The target is the fibronectin-binding autotransporter adhesin of Nitrosospira sp. Nsp11.

Target sequence: MPLVHAQQNLTLDASGAAAGAGGTGSWDTSSPSWFNGTTFQAWHNLASDNAIFDGTAGSVTLDTPITAYNPTFSTNGYIIDRGTLTLSGASPTVIVDAPMAIINSNLGGSSGLRKGGAGTLVLT

Starting minibinder: QLKREKVDKSDLEPIDLSELKNFIGKPLELGGENTVLQSKDGNTLYIVDDKEDDAFYISKESIKQ

All structures and binding outcomes here were predicted by computation rather than measured.

## Variant 1

The I15N, L17Y, L30F variant was predicted to bind far less strongly than the starting design. Originally, L17 in the binder's helix nestled among target L87, L107, G108, G112 and L113, while L30 in its second strand lay against target K115 and L121. No reliable complex emerged after the edits. The aromatic rings may have been too bulky, though the loop edit I15N could also have contributed.

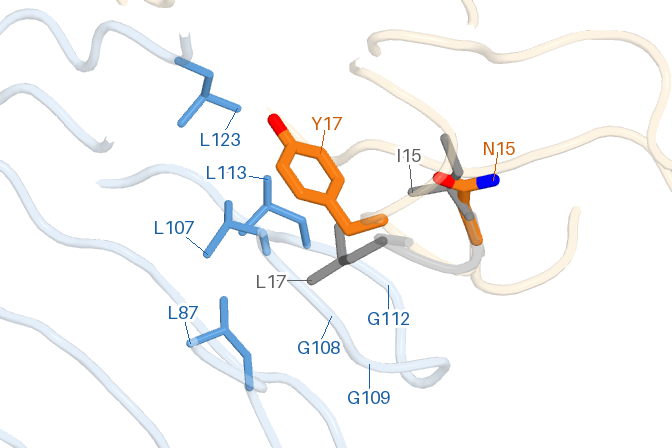
L17Y and I15N, with old side chains gray, new ones orange and target residues, including L87, L107 and L113, blue. Each close-up shows one of several predicted models, with close polar atoms joined by dashes; the discussion ignores those that don't recur across predictions.

## Variant 2

Carrying I15M and L20F, the binder roughly matched the starting design in predicted binding. M15 kept the backbone hydrogen bond to target G112. In the helix, F20 reached target L123, but binder L28 stopped packing there and S18 lost its backbone bond to target L107, perhaps cancelling the gain.

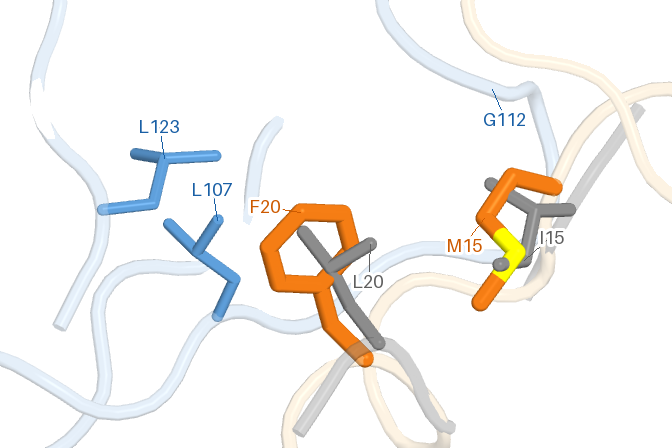
I15M and L20F with target L107, G112 and L123.

## Variant 3

Together, L17Q and K21R weakened predicted binding relative to the starting design. Both new helix residues added hydrogen bonds, Q17 to target S110 and G112, and R21 to target N104, S105 and N106. However, Q17 gave up packing against target L87 and L113, suggesting that polar bonds could not replace leucine's hydrophobic fit.

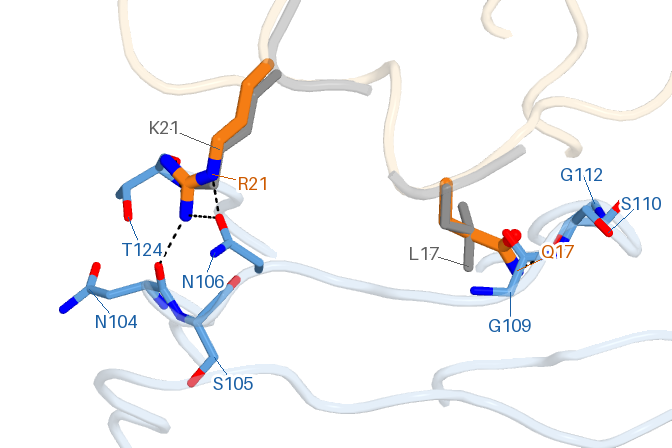
L17Q and K21R with target N104, N106, S110 and G112.

## Variant 4

The I15R, L28F variant was expected to bind more weakly than the starting design. In the second strand, F28 preserved leucine's packing and backbone bond with target L123. R15 lost the loop's backbone bond to target G112, making it the likelier cause, although neither edit was tested alone.

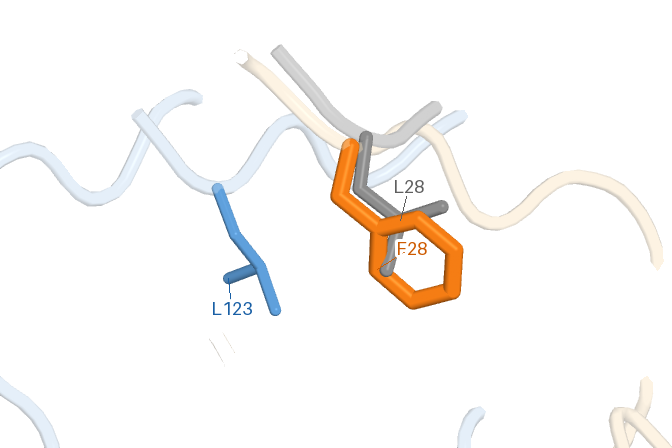
L28F with target L123.

## Variant 5

The N34T, Q38M variant was predicted to bind more strongly than the starting design and became the best design so far. Both edits lay in the third strand, where T34 kept the backbone bond to target K115 and position 38 still made no lasting contact. Binder I24 gained packing against target L123 while other packing was lost, so the contacts did not clearly explain the improvement.

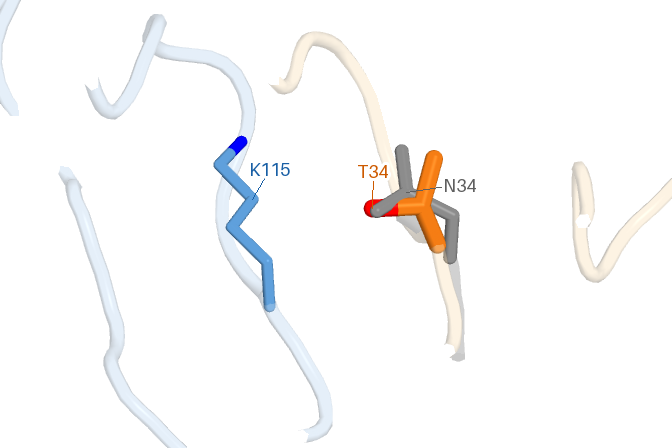
N34T with target K115.

## Variant 6

With the loop edits P14S, G32T and E33P, the binder formed a far weaker modelled interaction than variant 5. The backbone bond from position 32 to target K115 shifted to binder G31. Glycine allows unusual backbone angles and proline restricts them, so G32T and E33P may have strained this turn.

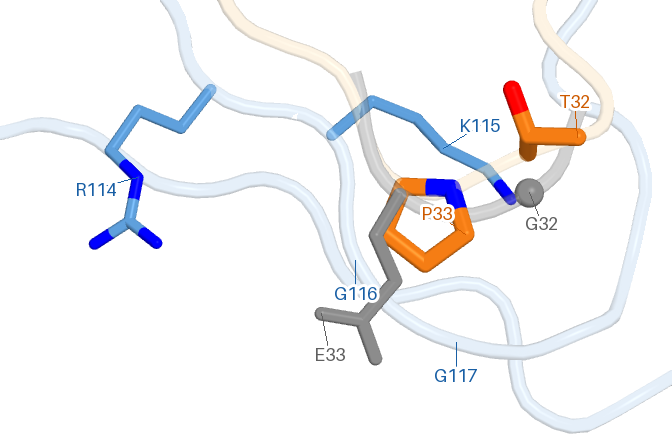
G32T and E33P with target R114 through G117.

## Variant 7

I24L, E33D and V48Y left predicted binding about level with variant 5. In the loops, L24 drew back from target L123 and T124, and D33 only grazed the target, as glutamate had. Position 48, in the fourth strand, stayed outside the interface. The packing at position 24 thus appeared dispensable here.

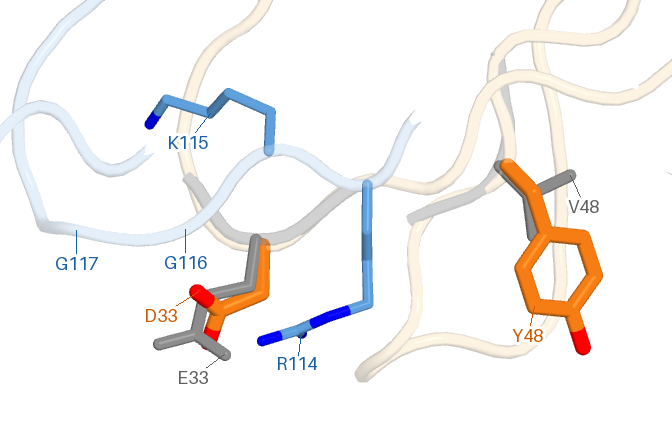
E33D and V48Y with target R114 through G117.

## Variant 8

The D16N, G32Q variant was expected to bind more weakly than variant 5. Loop position 16 remained peripheral, whereas Q32 lost the backbone bond to target K115, and binder I24 slipped from target L123. As in variant 6, the turn seemed to prefer glycine.

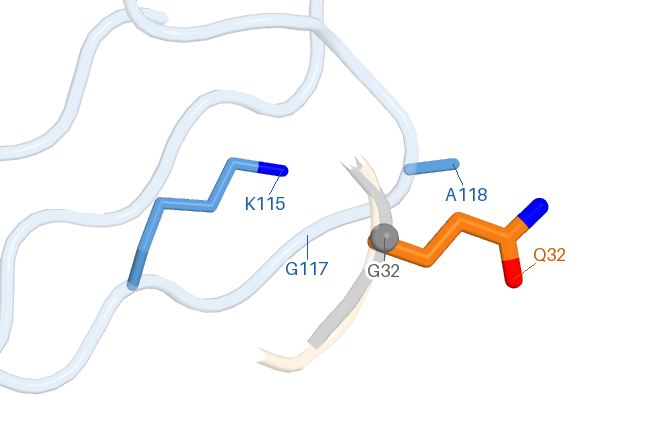
G32Q with target K115, G117 and A118.

## Variant 9

The L20F, G31Y variant was predicted to bind less strongly than variant 5. Y31, at the end of the second strand, gained packing against target T120. F20 again met target L123 while binder L28, and now I24, lost it, suggesting that the ring displaced existing contacts.

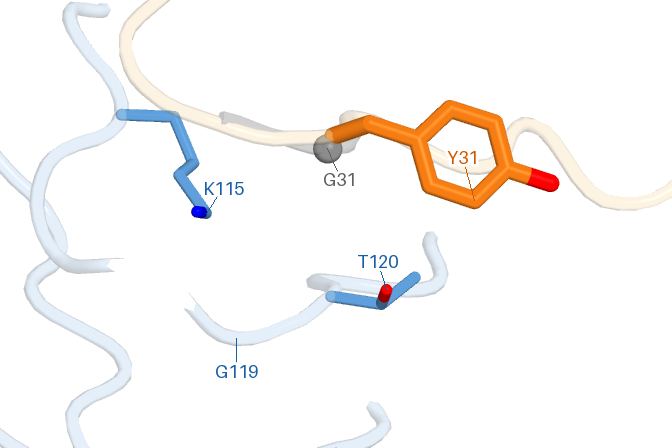
G31Y with target K115, G119 and T120.

## Variant 10

Carrying L17Y and E29A, the binder had a far weaker predicted interaction than variant 5. Y17 retained all of leucine's partners and added a hydrogen bond to target G112, but neighbouring S18 lost its backbone bond to target L107. Strand position 29 made little contact before or after. The larger ring plausibly pushed the helix out of place.

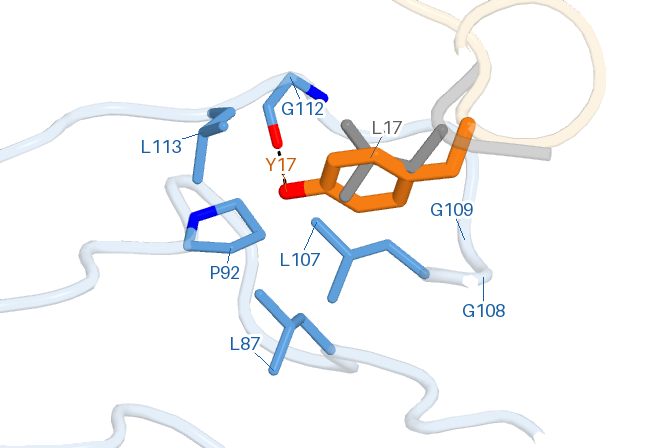
L17Y with target L87, L107, G112 and L113.

## Variant 11

T35E and D50I left computed binding about the same as in variant 5. In the third strand, E35 turned a glancing contact with target R114 into packing and a salt bridge. D50I removed a negative charge from a loop near that arginine, which may have offset the benefit.

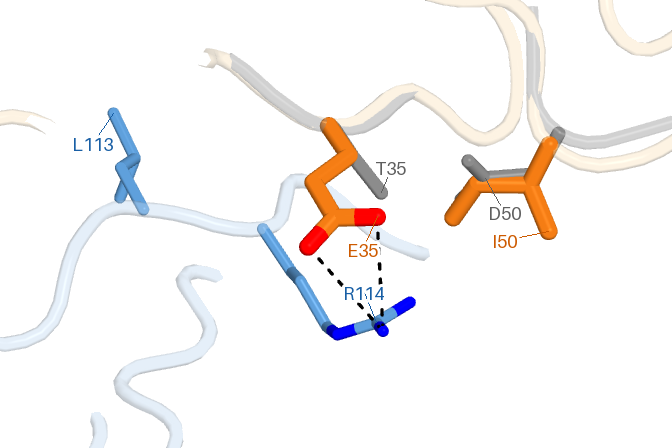
T35E and D50I with target L113 and R114.

## Variant 12

Weaker binding than in variant 5 was expected with E29S and D50S. S29 remained marginal beside target T120 to V122, S50 lost aspartate's light contact with target R114, and binder I24 left target L123. Removing negative charge may have mattered, but these small changes offered no firm explanation.

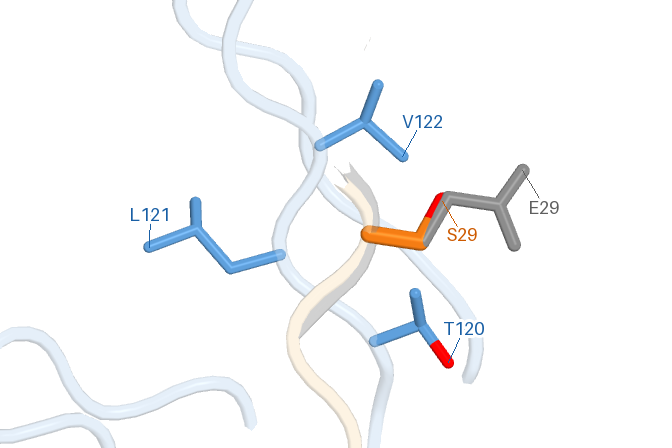
E29S with target T120, L121 and V122.

## Variant 13

The P27K, E29V variant was predicted to bind about as strongly as variant 5. Loop position 27 exchanged packing against target T124 for V122, and V29 stayed at the fringe. Glutamate therefore seemed unnecessary at position 29, where valine's preference for strands may have helped.

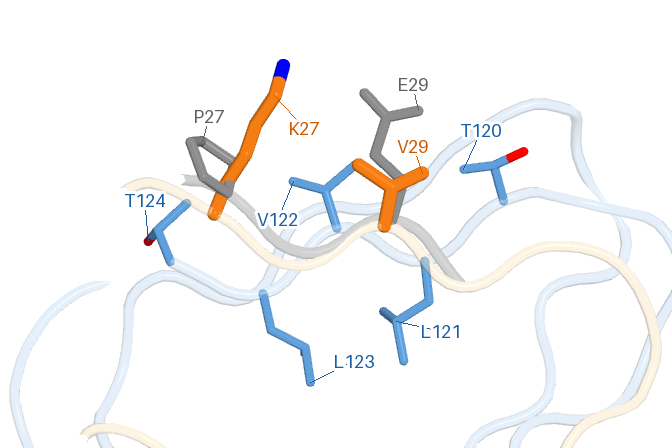
P27K and E29V with target T120 through T124.

## Variant 14

With I15F and T35E, the binder formed a stronger predicted interaction than variant 5 and became the best design so far. F15 kept the backbone bond to target G112 and also packed against it; lacking a side chain, glycine leaves room for a ring. E35 again formed a salt bridge with target R114, this time with binder D50 retained. Either the ring or the paired acids could explain the difference from variant 11.

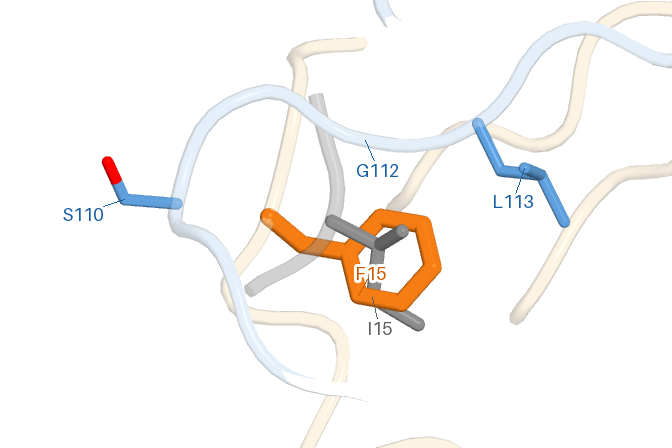
I15F with target S110, G112 and L113.

## Variant 15

G31K, V48P and D49T strengthened predicted binding over variant 14, and all were carried into the best design so far. K31 laid its long side chain against target T120, which glycine could not do, and neighbouring G32 gained a backbone bond to target G119. Positions 48 and 49 stayed off the interface, although binder D50 lost a salt bridge to target R114 and binder K9 no longer crowded that like charge. No edit could be credited alone.

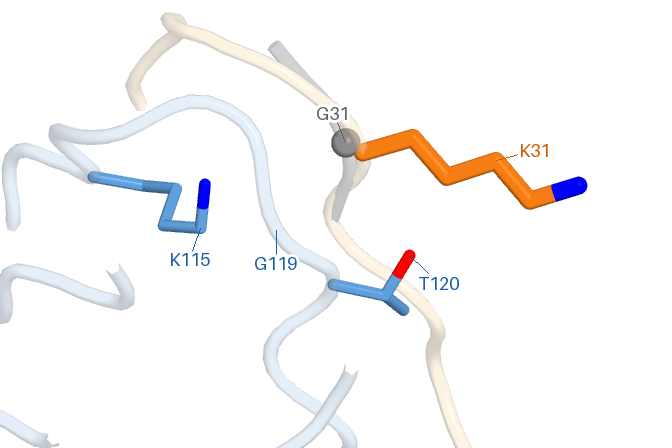
G31K with target K115, G119 and T120.

## Variant 16

The D16M, K21L, L30E variant was predicted to bind far less strongly than variant 15, and its position on the target became uncertain. Binder D16 had rested against target S110, and K21 had hydrogen-bonded to target N104 and T124. L30E put a charge where leucine had covered target L121, probably a costly exchange.

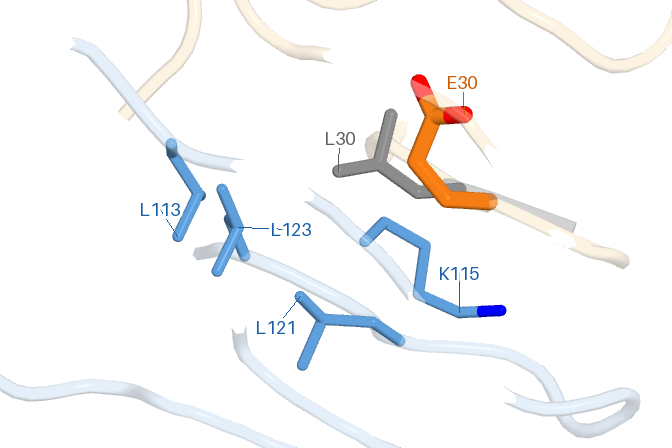
L30E with target L113, K115, L121 and L123.

## Variant 17

Carrying L17A and L30Y, the binder had a far weaker computed interaction than variant 15, again without a dependable complex. Alanine was probably too short to reach target L87, L107 and L113, while tyrosine may have crowded target K115 and L121.

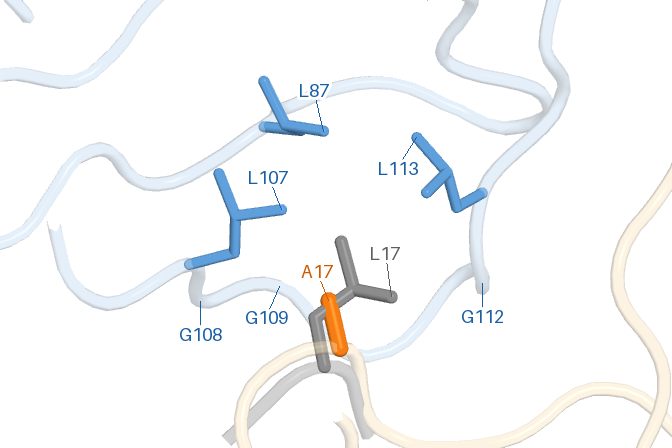
L17A with target L87, L107 and L113.

## Variant 18

K21F and P27L weakened predicted binding relative to variant 15. L27 kept contact with target T124 and added V122. F21 also packed against target T124, but lost lysine's contact with N106 and its bonds to the N104 and T124 backbones. Those carbonyls presumably favored a hydrogen bond donor.

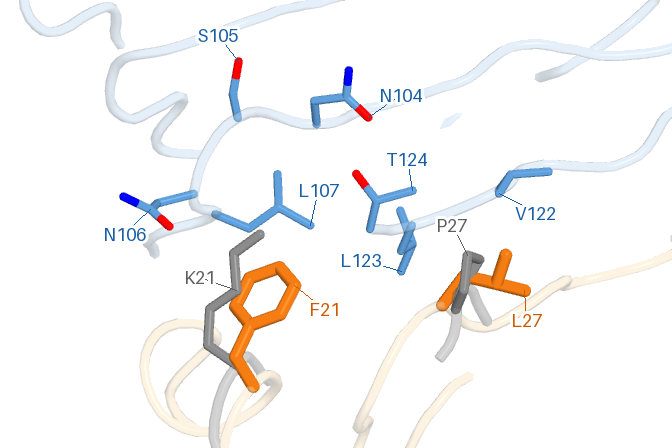
K21F and P27L with target N104, N106, V122 and T124.

## Variant 19

The D16E, L17N, K21L variant was expected to bind more weakly than variant 15. E16 took over the backbone bond to target G109, but the polar N17 only brushed target L107 and G108. L21 traded hydrogen bonds for packing against target L123 and T124. Both helix positions had apparently lost the chemistry that suited them.

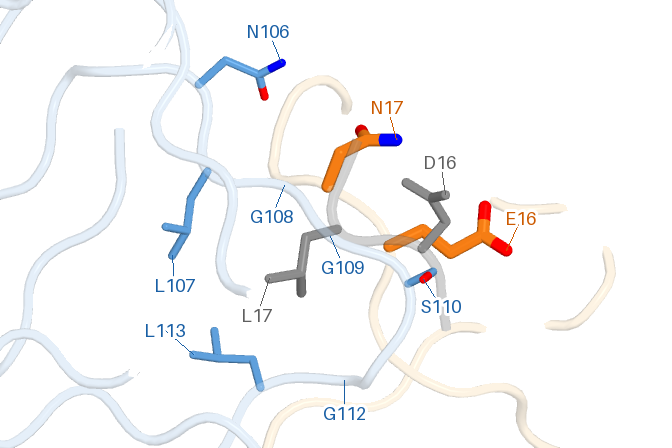
L17N and D16E with target L107, G108, G109 and L113.

## What the predictions favor

The best design overall was variant 15, carrying I15F, G31K, N34T, T35E, Q38M, V48P and D49T. It was predicted to bind far better than the starting design, with a confidently modelled interface.

Final sequence: QLKREKVDKSDLEPFDLSELKNFIGKPLELKGETEVLMSKDGNTLYIPTDKEDDAFYISKESIKQ

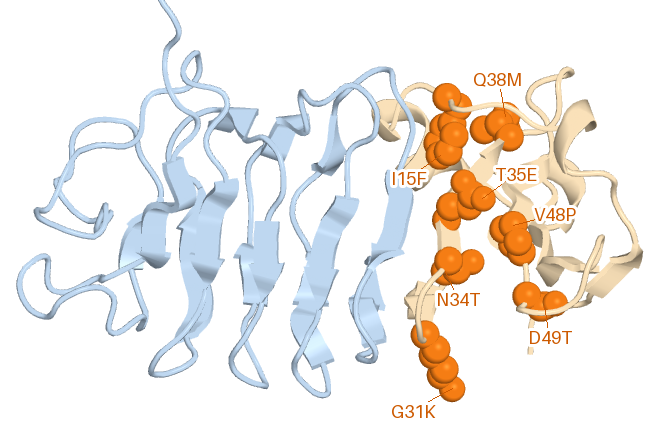
The final complex, with the target pale blue, the binder pale orange and side chains that differ from the start as orange spheres.

The predictions favor a binder that pairs with the target's backbone through positions 15, 17, 18, 28, 30, 32, 34 and 36. Leucines appear to anchor it, L17 among target L87, L107 and L113, and L30 against target K115 and L121. Every variant replacing either fared worse, though always alongside other edits.

Around these anchors, the models favor lysine at 21 to bond with target carbonyls, flexible glycine at 32, and glutamate at 35 facing target R114. Binder F15, K31 and T34 each belonged to an improved combination. The predictions argue against aromatic, polar or very small side chains at 17, rings or a negative charge at 30, hydrophobic residues at 21, and added contacts that come at the expense of backbone pairing.